Shaping a minibinder against a beta-lactamase hydrolase-like protein

The target was the phosphatase-like domain-containing protein of this name from Alphaproteobacteria, possibly just one domain of it: MEIRDVTPSFAVAPQIQPSDAAELAERGFVAVVCNRPDGEEAGQPGVAAMREAAETNGLAFHHIPVAGSQFPEGAVAAFRAIRRGTEGPLLAYCRTGTRSITLDTLANPDAIDPSERLMRAANAGYDLTNLSNKLI

The starting binder had 74 residues: QVTLREAAEALAFLRRNFPEVGRLMGRIPRRSANRGTVASFARFLRRNGGRPSFRPEDRLALARFYVAQAEAAQ

A model of the two together, with the target as the first chain:
């Protein structure tokens, strides 16, 4: 399990497994967000299995799927709502973590400047500079 | 797997405690694919819905997203 810390309360990761839920809970995470549609690749854990594993370990679970480079305003607003509504560390995942951190950068739940958001993404290992002209 | 009874209990909780959210979420068909979403959101609001930083407009935005997601899956 490859966790990329973005802030003390927010991290992203590539695809996780149902069996990772216990370790996430032990690390102090309180919520998991899946940003992948079901069926993107062979062997991908389904959302139902991921939800069951997370919730069995006391983690909240949300499914906010985004595909390709499409980030609908509704998904961005939903992601922001989850981030603002969660007390404690939250992990968001997709295939590589890129869609998850892109959602957070667009959602701006912490109300910080675009250059600072891009720097936090870079420190977590994600180059989002192609978003520069879309951030406000 | 979330049962029909569990989803109905989750929806009842939402209607009682977060009426606007419950009204929206009540529009979602309760086939097996949607039951997890309803139950998970109810649990999330039970835990977090009283926090000042979790604004009413945020709760509604999340509810609207889930309704749209369920409608698109039809």
């Amino acid at each position: 399990m490859e966790i990329r810390d973005v802030t003390p309360s927010f991290a992203v990761a590539p695809q996780i497994q149902p069996s990772d839920a216990a370790e996430l809970a032990e690390r102090g995470f309180v919520a998991v967000v899946c940003n992948r549609p079901d069926g993107e690749e062979a062997g991908q854990p389904g959302v139902a299995a991921m939800r069951e594993a997370a919730e069995t370990n006391g983690l909240a679970f949300h499914h906010i799927p985004v595909a390709g480079s499409q980030f609908p305003e509704g998904a961005v607003a939903a992601f922001r709502a989850i981030r603002r509504g969660t007390e404690g560390p939250l992990l968001a995942y997709c295939r590589t973590g890129t869609r998850s951190i892109t959602l957070d950068t667009l959602a701006n739940p912490d109300a910080i400047d675009p250059s600072e958001r891009l720097m936090r993404a870079a420190n977590a290992g994600y180059d989002l500079t192609n978003l520069s002209n879309k951030l406000i | 797997q979330v049962t029909l009874r569990e989803a109905a209990e989750a929806l009842a909780f939402l209607r009682r405690n977060f009426p606007e959210v419950g009204r929206l979420m009540g529009r979602i068909p309760r086939r097996s694919a949607n039951r997890g979403t309803v139950a998970s959101f109810a649990r999330f609001l039970r835990r977090n819905g009283g926090r000042p930083s979790f604004r009413p407009e945020d709760r509604l935005a999340l509810a609207r997203f889930y309704v749209a997601q369920a409608e698109a899956a039809q």

The site centered on a target helix running from Gly74 to Gly85, with Glu87 just beyond it. Alongside lay the strand and loop from Phe61 to Pro65, and a second helix carrying Arg51 and Glu55. The binder faced this surface with its third and fourth helices and the loop between them. All structures and binding changes here were computed, and none was measured in the lab. Each mutant was compared with the parent sequence, meaning the best design up to that point.

Mutant 1. Changing threonine 37 to glutamine, aspartate 58 to valine and tyrosine 66 to methionine made predicted binding much weaker. In the parent, Asp58 formed a salt bridge with target Arg84, Tyr66 hydrogen-bonded to target His62, and Thr37 grazed target Arg51. Valine and methionine lack the polar groups for those bonds, though the mutant gave no reliable pose in which to check.

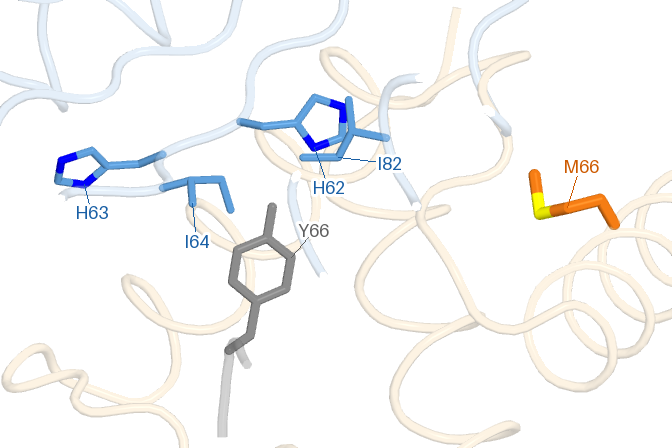
Tyrosine 66 to methionine, overlaid on the parent's pose near target His62, His63 and Ile64, with the old side chain gray, the new one orange and target residues blue. Here and below, any dashes link polar atoms that lie close in one sampled model; the text goes by what most predictions agree on, which may be fewer bonds.

Mutant 2. Phenylalanine 44 to valine, serine 53 to aspartate and leucine 62 to glutamate brought a large predicted loss. Asp53 gained a salt bridge with target Arg84, but the binder shifted and lost its bonds to target Glu55. Val44 met target Ala81 in place of His62 and Gly85. Glu62 put a charge against target Ala77 and Ala78, probably a poor trade for leucine's packing on Ala78 and Ile82.

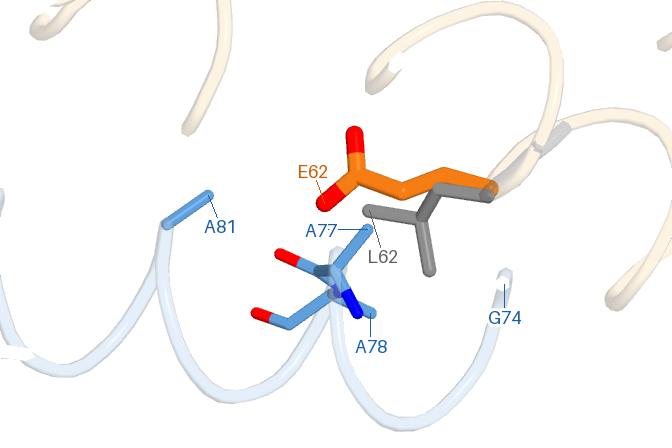
Leucine 62 to glutamate near target Ala77, Ala78 and Ala81, with the old binder overlaid on the new pose.

Mutant 3. Phenylalanine 54 to tryptophan with aspartate 58 to asparagine was computed to be strongly unfavorable. Trp54 kept the loop's packing on target Ala81 and Gly85 and added a hydrogen bond to the Ala81 backbone. Neutral Asn58, however, lost the salt bridge to target Arg84, and binder Ser53 let go of that arginine's backbone. Those losses may have outweighed the new bond.

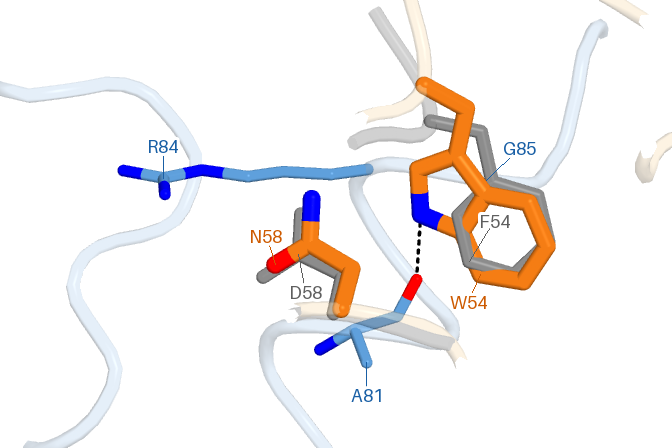
Phenylalanine 54 to tryptophan and aspartate 58 to asparagine beside target Ala81, Arg84 and Gly85.

Mutant 4. Phenylalanine 54 to valine and alanine 68 to glutamate gave a predicted gain. The smaller Val54 packed on target Gly85 but no longer on Ala81, while position 68 had no lasting target contact before or after. Binder Phe44 now reached target Ile82, and the Gly36 backbone bonded to target Arg51, although binder Arg51 lost its bonds to the target backbone. The interface may have settled better overall, but neither substitution could be credited alone. Both entered the parent sequence.

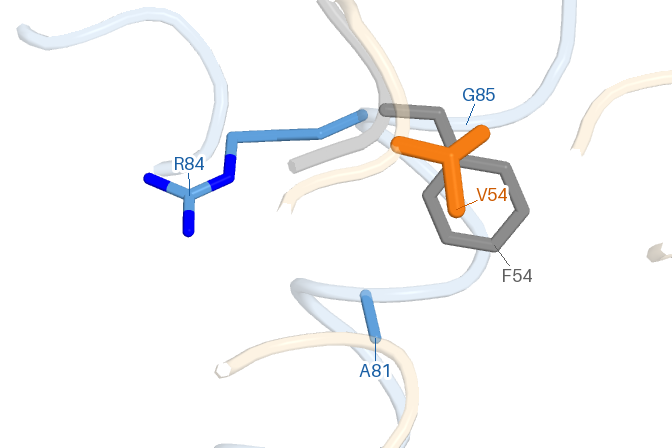
Phenylalanine 54 to valine beside target Ala81, Arg84 and Gly85.

Mutant 5. With glycine 36 to alanine and phenylalanine 44 to leucine, predicted binding was essentially unchanged. Ala36 packed on target Arg51 in place of glycine's backbone hydrogen bond. Leu44 only brushed target Ile82, Gly85 and Thr86, whereas the ring had packed on His62, Ile82 and Gly85. Either both changes were mild or they offset each other, and neither was kept.

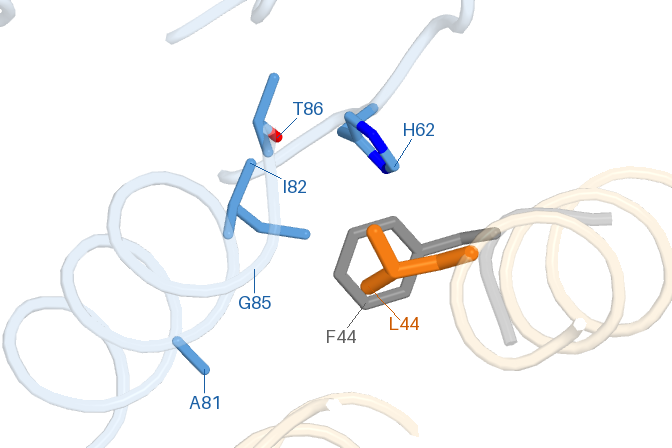
Phenylalanine 44 to leucine among target His62, Ile82, Gly85 and Thr86.

Mutant 6. Arginine 55 to glutamate and aspartate 58 to asparagine weakened predicted binding sharply. Binder Arg55 had packed on target Arg84 despite their like charges, so an acid there might have seemed helpful. Yet Asn58 again removed the charge that paired with Arg84, and no dependable pose emerged. Glu55 evidently could not rescue this combination.

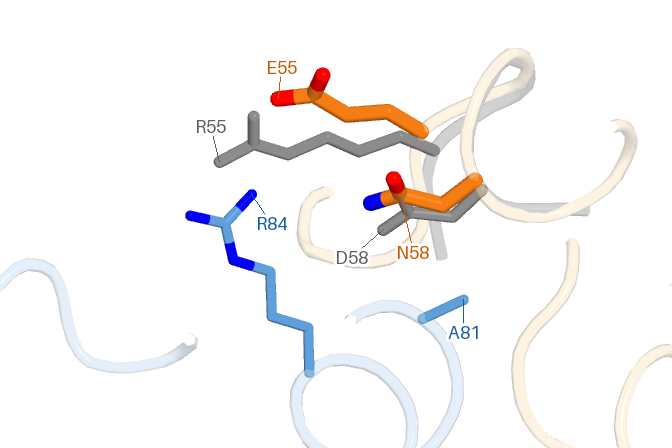
Aspartate 58 to asparagine and arginine 55 to glutamate near target Ala81 and Arg84.

Mutant 7. Arginine 16 to lysine, asparagine 48 to histidine and arginine 55 to tryptophan produced a predicted loss. Position 16 stayed off the interface, and His48 added only a glancing touch on target Glu87 to the one on Gly85. Trp55 removed the like-charge pairing with target Arg84 but also most of the packing against it. That packing may have mattered, since new hydrogen bonds from binder Arg51 and Ser53 to the target backbone did not compensate.

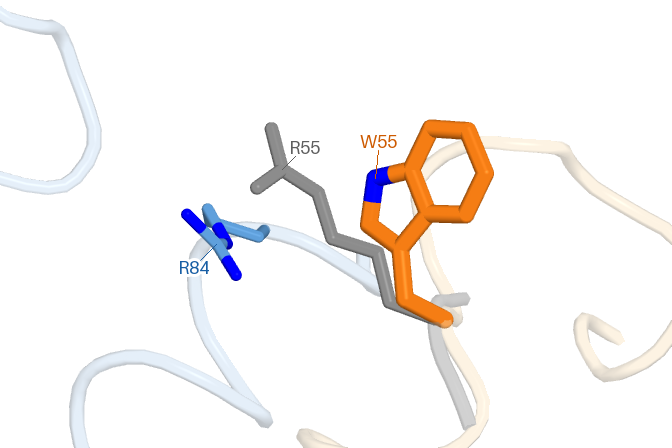
Arginine 55 to tryptophan next to target Arg84.

Mutant 8. Threonine 37 to histidine, arginine 51 to glutamate and aspartate 58 to tyrosine were together computed to be very unfavorable. In this parent, Thr37 hydrogen-bonded to target Arg51, while binder Arg51 and Asp58 formed salt bridges with target Glu87 and Arg84. The mutant could not be placed with confidence. Plausibly, Glu51 repelled Glu87, and the bulky, neutral Tyr58 fitted poorly against the target helix.

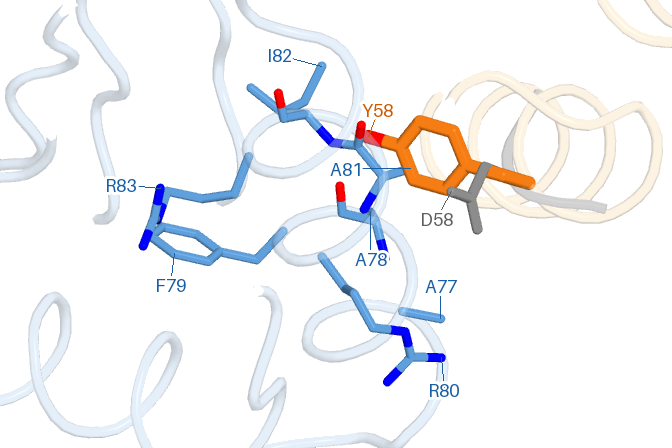
Aspartate 58 to tyrosine, overlaid on the parent's pose along target Ala77 to Arg83.

Mutant 9. Predicted binding fell steeply with threonine 37 to serine and alanine 61 to isoleucine. Ser37 kept a hydroxyl but lost the hydrogen bond to target Arg51. Ile61 turned a light touch on target Ala77 into packing, while binder Phe65 lost contact with target Pro65. The larger side chain may have nudged the fourth helix, but the contacts hardly explained so large a drop.

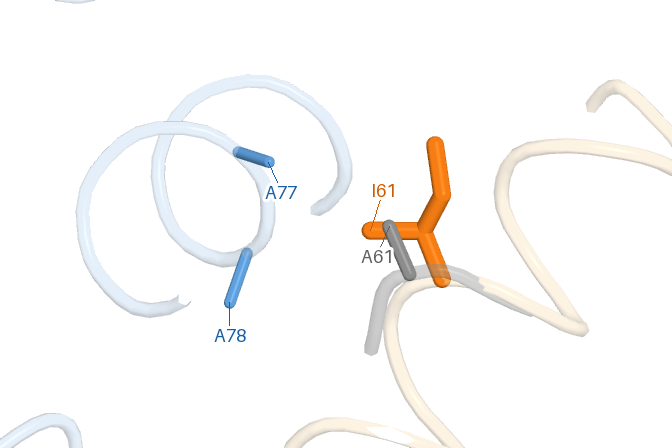
Alanine 61 to isoleucine facing target Ala77 and Ala78.

Mutant 10. Phenylalanine 44 to isoleucine, arginine 51 to serine and valine 54 to isoleucine caused a large predicted loss. The pose became uncertain, so only the old contacts offered clues. Serine could not replace the salt bridge to target Glu87, and branched Ile44 might not span target His62, Ile82 and Gly85 as the ring had. The effect of Ile54 near Gly85 could not be separated.

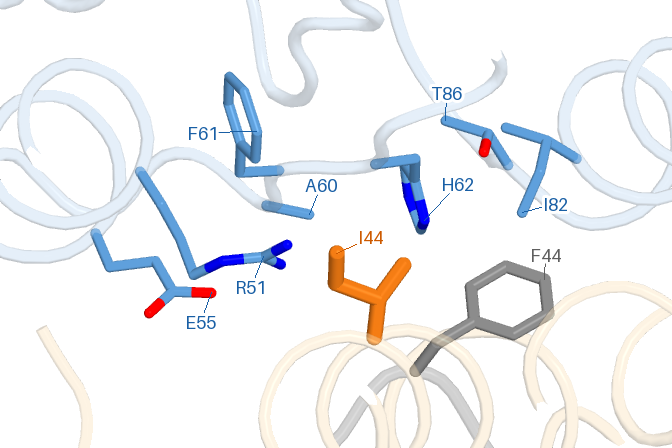
Phenylalanine 44 to isoleucine, overlaid on the parent's pose near target His62, Ile82 and Thr86.

Mutant 11. Glutamine 1 to leucine, arginine 51 to phenylalanine and aspartate 58 to alanine left predicted binding far weaker. Gln1 had only skimmed target Glu52. The likelier cause was swapping the charged partners of target Glu87 and Arg84 for nonpolar side chains, though there was no trustworthy pose to confirm it.

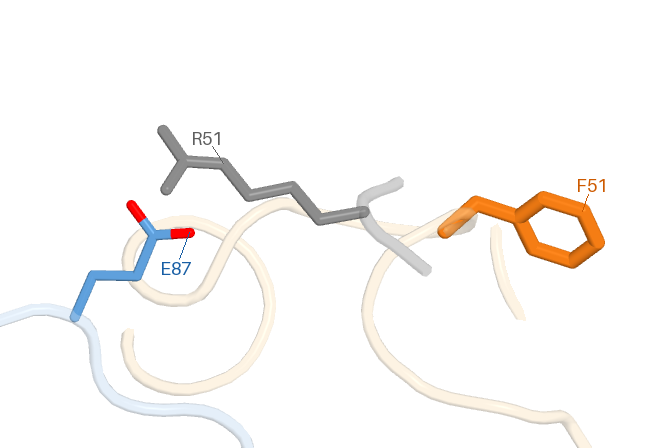
Arginine 51 to phenylalanine, overlaid on the parent's pose beside target Glu87.

Mutant 12. Threonine 37 to glycine, serine 40 to glutamate and phenylalanine 65 to alanine were computed to be highly unfavorable. Gly37 lost the bond to target Arg51. Glu40 formed a salt bridge with that arginine but sat close to the like-charged target Glu55, whereas neutral serine had bonded to both. Ala65 largely vacated the patch formed by target Ile64, Pro65, Gly74, Ala75 and Ala78, and binder Asp58 lost its salt bridge. Any of these could have contributed.

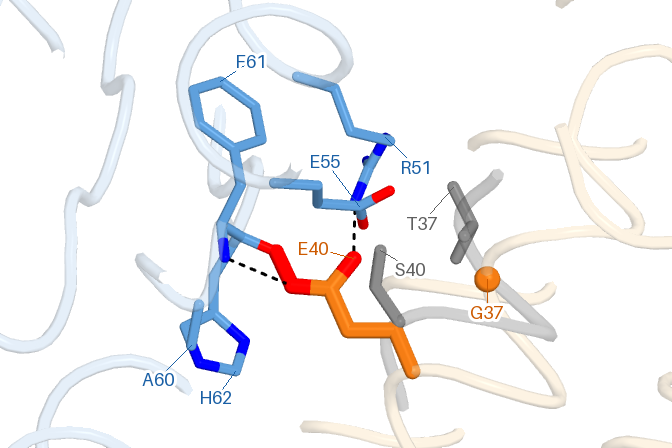
Serine 40 to glutamate and threonine 37 to glycine near target Arg51, Glu55 and Phe61.

Mutant 13. Glycine 36 to alanine, glycine 49 to alanine and valine 54 to leucine made predicted binding stronger. Leu54 reached target Ala81 as well as Gly85, Ala36 packed on target Arg51, and position 49 made no steady contact either way. Binder Arg51 regained its bond to the target Arg84 backbone, and Asn48 packed on Gly85 again. Leucine may have filled the space better, and replacing flexible glycines may have steadied the binder. All three substitutions joined the parent sequence.

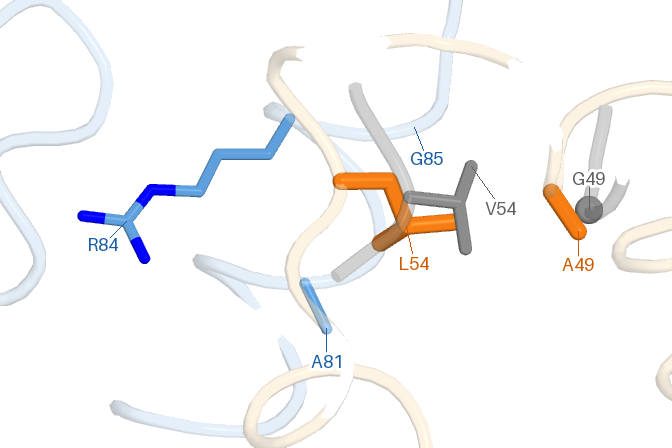
Valine 54 to leucine and glycine 49 to alanine, with target Ala81, Arg84 and Gly85.

Mutant 14. Leucine 54 to phenylalanine with arginine 64 to glutamate made no clear difference to predicted binding. Phe54 covered target Ala81 and Gly85 as leucine had, and position 64 remained off the interface, though binder Leu62 slipped from Ala81. Position 54 thus appeared to accept either side chain, cautioning against reading mutant 4 as a simple preference for smaller residues. The parent was retained.

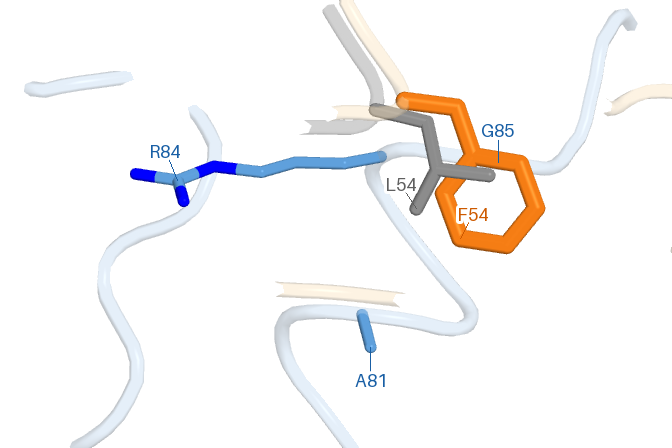
Leucine 54 to phenylalanine against target Ala81, Arg84 and Gly85.

Mutant 15. A large predicted loss followed leucine 62 to alanine and phenylalanine 65 to methionine. Ala62 still met target Ala78 but fell short of Ala81 and Ile82. Met65 held target Ile64, Gly74 and Ala78 while losing Pro65 and Ala75. Both replacements were nonpolar, which suggested that this surface needed size and shape as well as hydrophobicity.

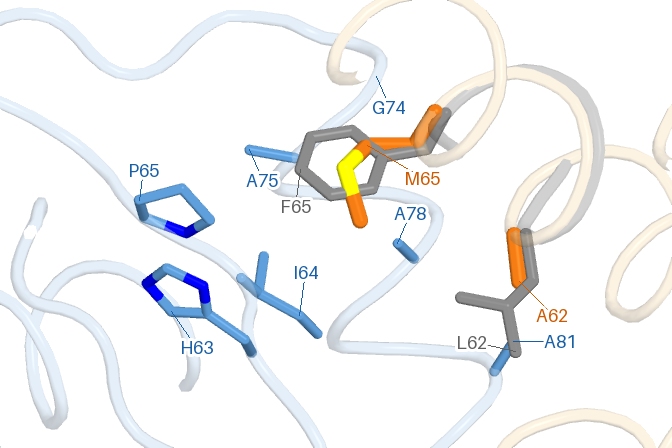
Phenylalanine 65 to methionine and leucine 62 to alanine over target Ile64, Pro65, Ala75, Ala78 and Ala81.

Mutant 16. Predicted binding was weaker with leucine 54 to tyrosine, leucine 62 to isoleucine and phenylalanine 65 to tyrosine. Tyr54 traded packing on target Ala81 for a bond to its backbone and packing on Arg84. Ile62 lost target Ala78, Tyr65 lost target Pro65, and binder Phe44 came off Ile82. Even these conservative swaps seemed to loosen the nonpolar fit.

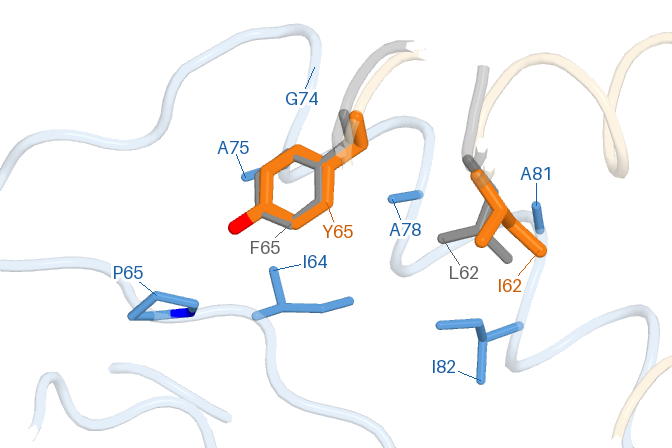
Phenylalanine 65 to tyrosine and leucine 62 to isoleucine near target Ile64, Pro65, Ala78 and Ile82.

Mutant 17. Leucine 54 to isoleucine, leucine 62 to tyrosine and phenylalanine 65 to glutamate reduced predicted binding greatly. All three original residues had packed on the target helix, and the mutant found no convincing pose. Glu65 would have brought a charge onto a nonpolar patch, and Tyr62 may have been too large for the space by target Ala78 and Ile82.

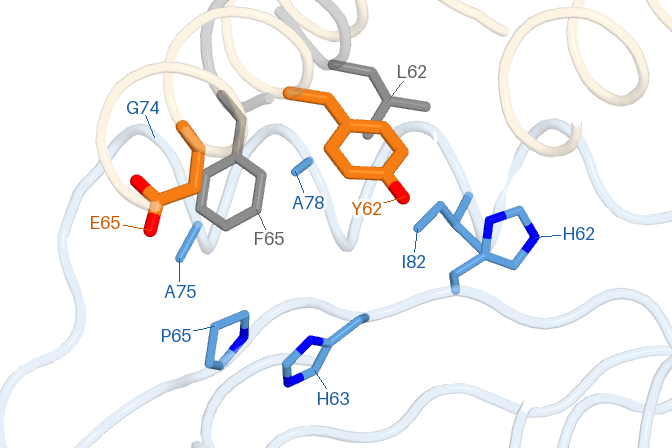
Phenylalanine 65 to glutamate and leucine 62 to tyrosine, overlaid on the parent's pose near target Pro65, Ala75, Ala78 and Ile82.

The best design was mutant 13, with a confidently modelled interface and much stronger predicted binding than the start. It carried glycine 36 to alanine, glycine 49 to alanine, phenylalanine 54 to leucine and alanine 68 to glutamate: QVTLREAAEALAFLRRNFPEVGRLMGRIPRRSANRATVASFARFLRRNAGRPSLRPEDRLALARFYVEQAEAAQ

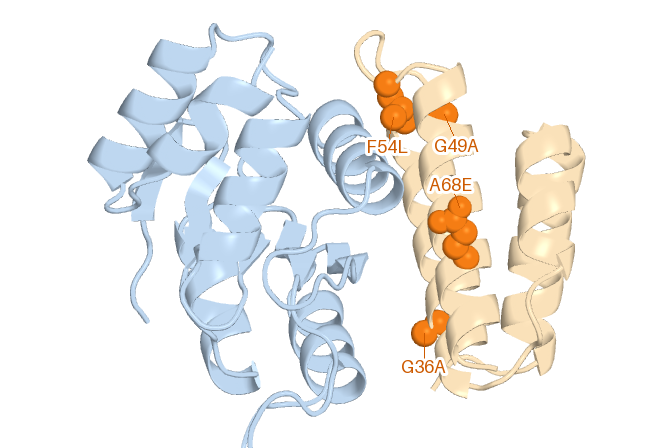
The final complex, with the target pale blue, the binder pale orange and side chains that differ from the start as orange spheres.

The predictions favored well-fitted nonpolar side chains over the target's alanine- and glycine-rich helix. Binder Phe65 covered the patch from target Ile64 and Pro65 to Ala78, and Leu62 covered Ala78, Ala81 and Ile82. Leucine or phenylalanine suited position 54, over Ala81 and Gly85. Phe44 spanned target His62, Ile82 and Gly85, with leucine tolerated there alongside Ala36.

Around that core, the predictions favored matched polar partners: binder Asp58 for target Arg84, Arg51 for target Glu87, Arg43 for target Glu55, and a small, neutral Ser40 between target Arg51 and Glu55. Every mutant that replaced Thr37, Arg51, Asp58, Leu62 or Phe65 was computed to bind more weakly, although each carried other substitutions too. The changes to avoid, on this evidence, were removing the charges at 51 and 58, shrinking or charging the side chains at 62 and 65, and giving up existing packing for a new hydrogen bond or salt bridge.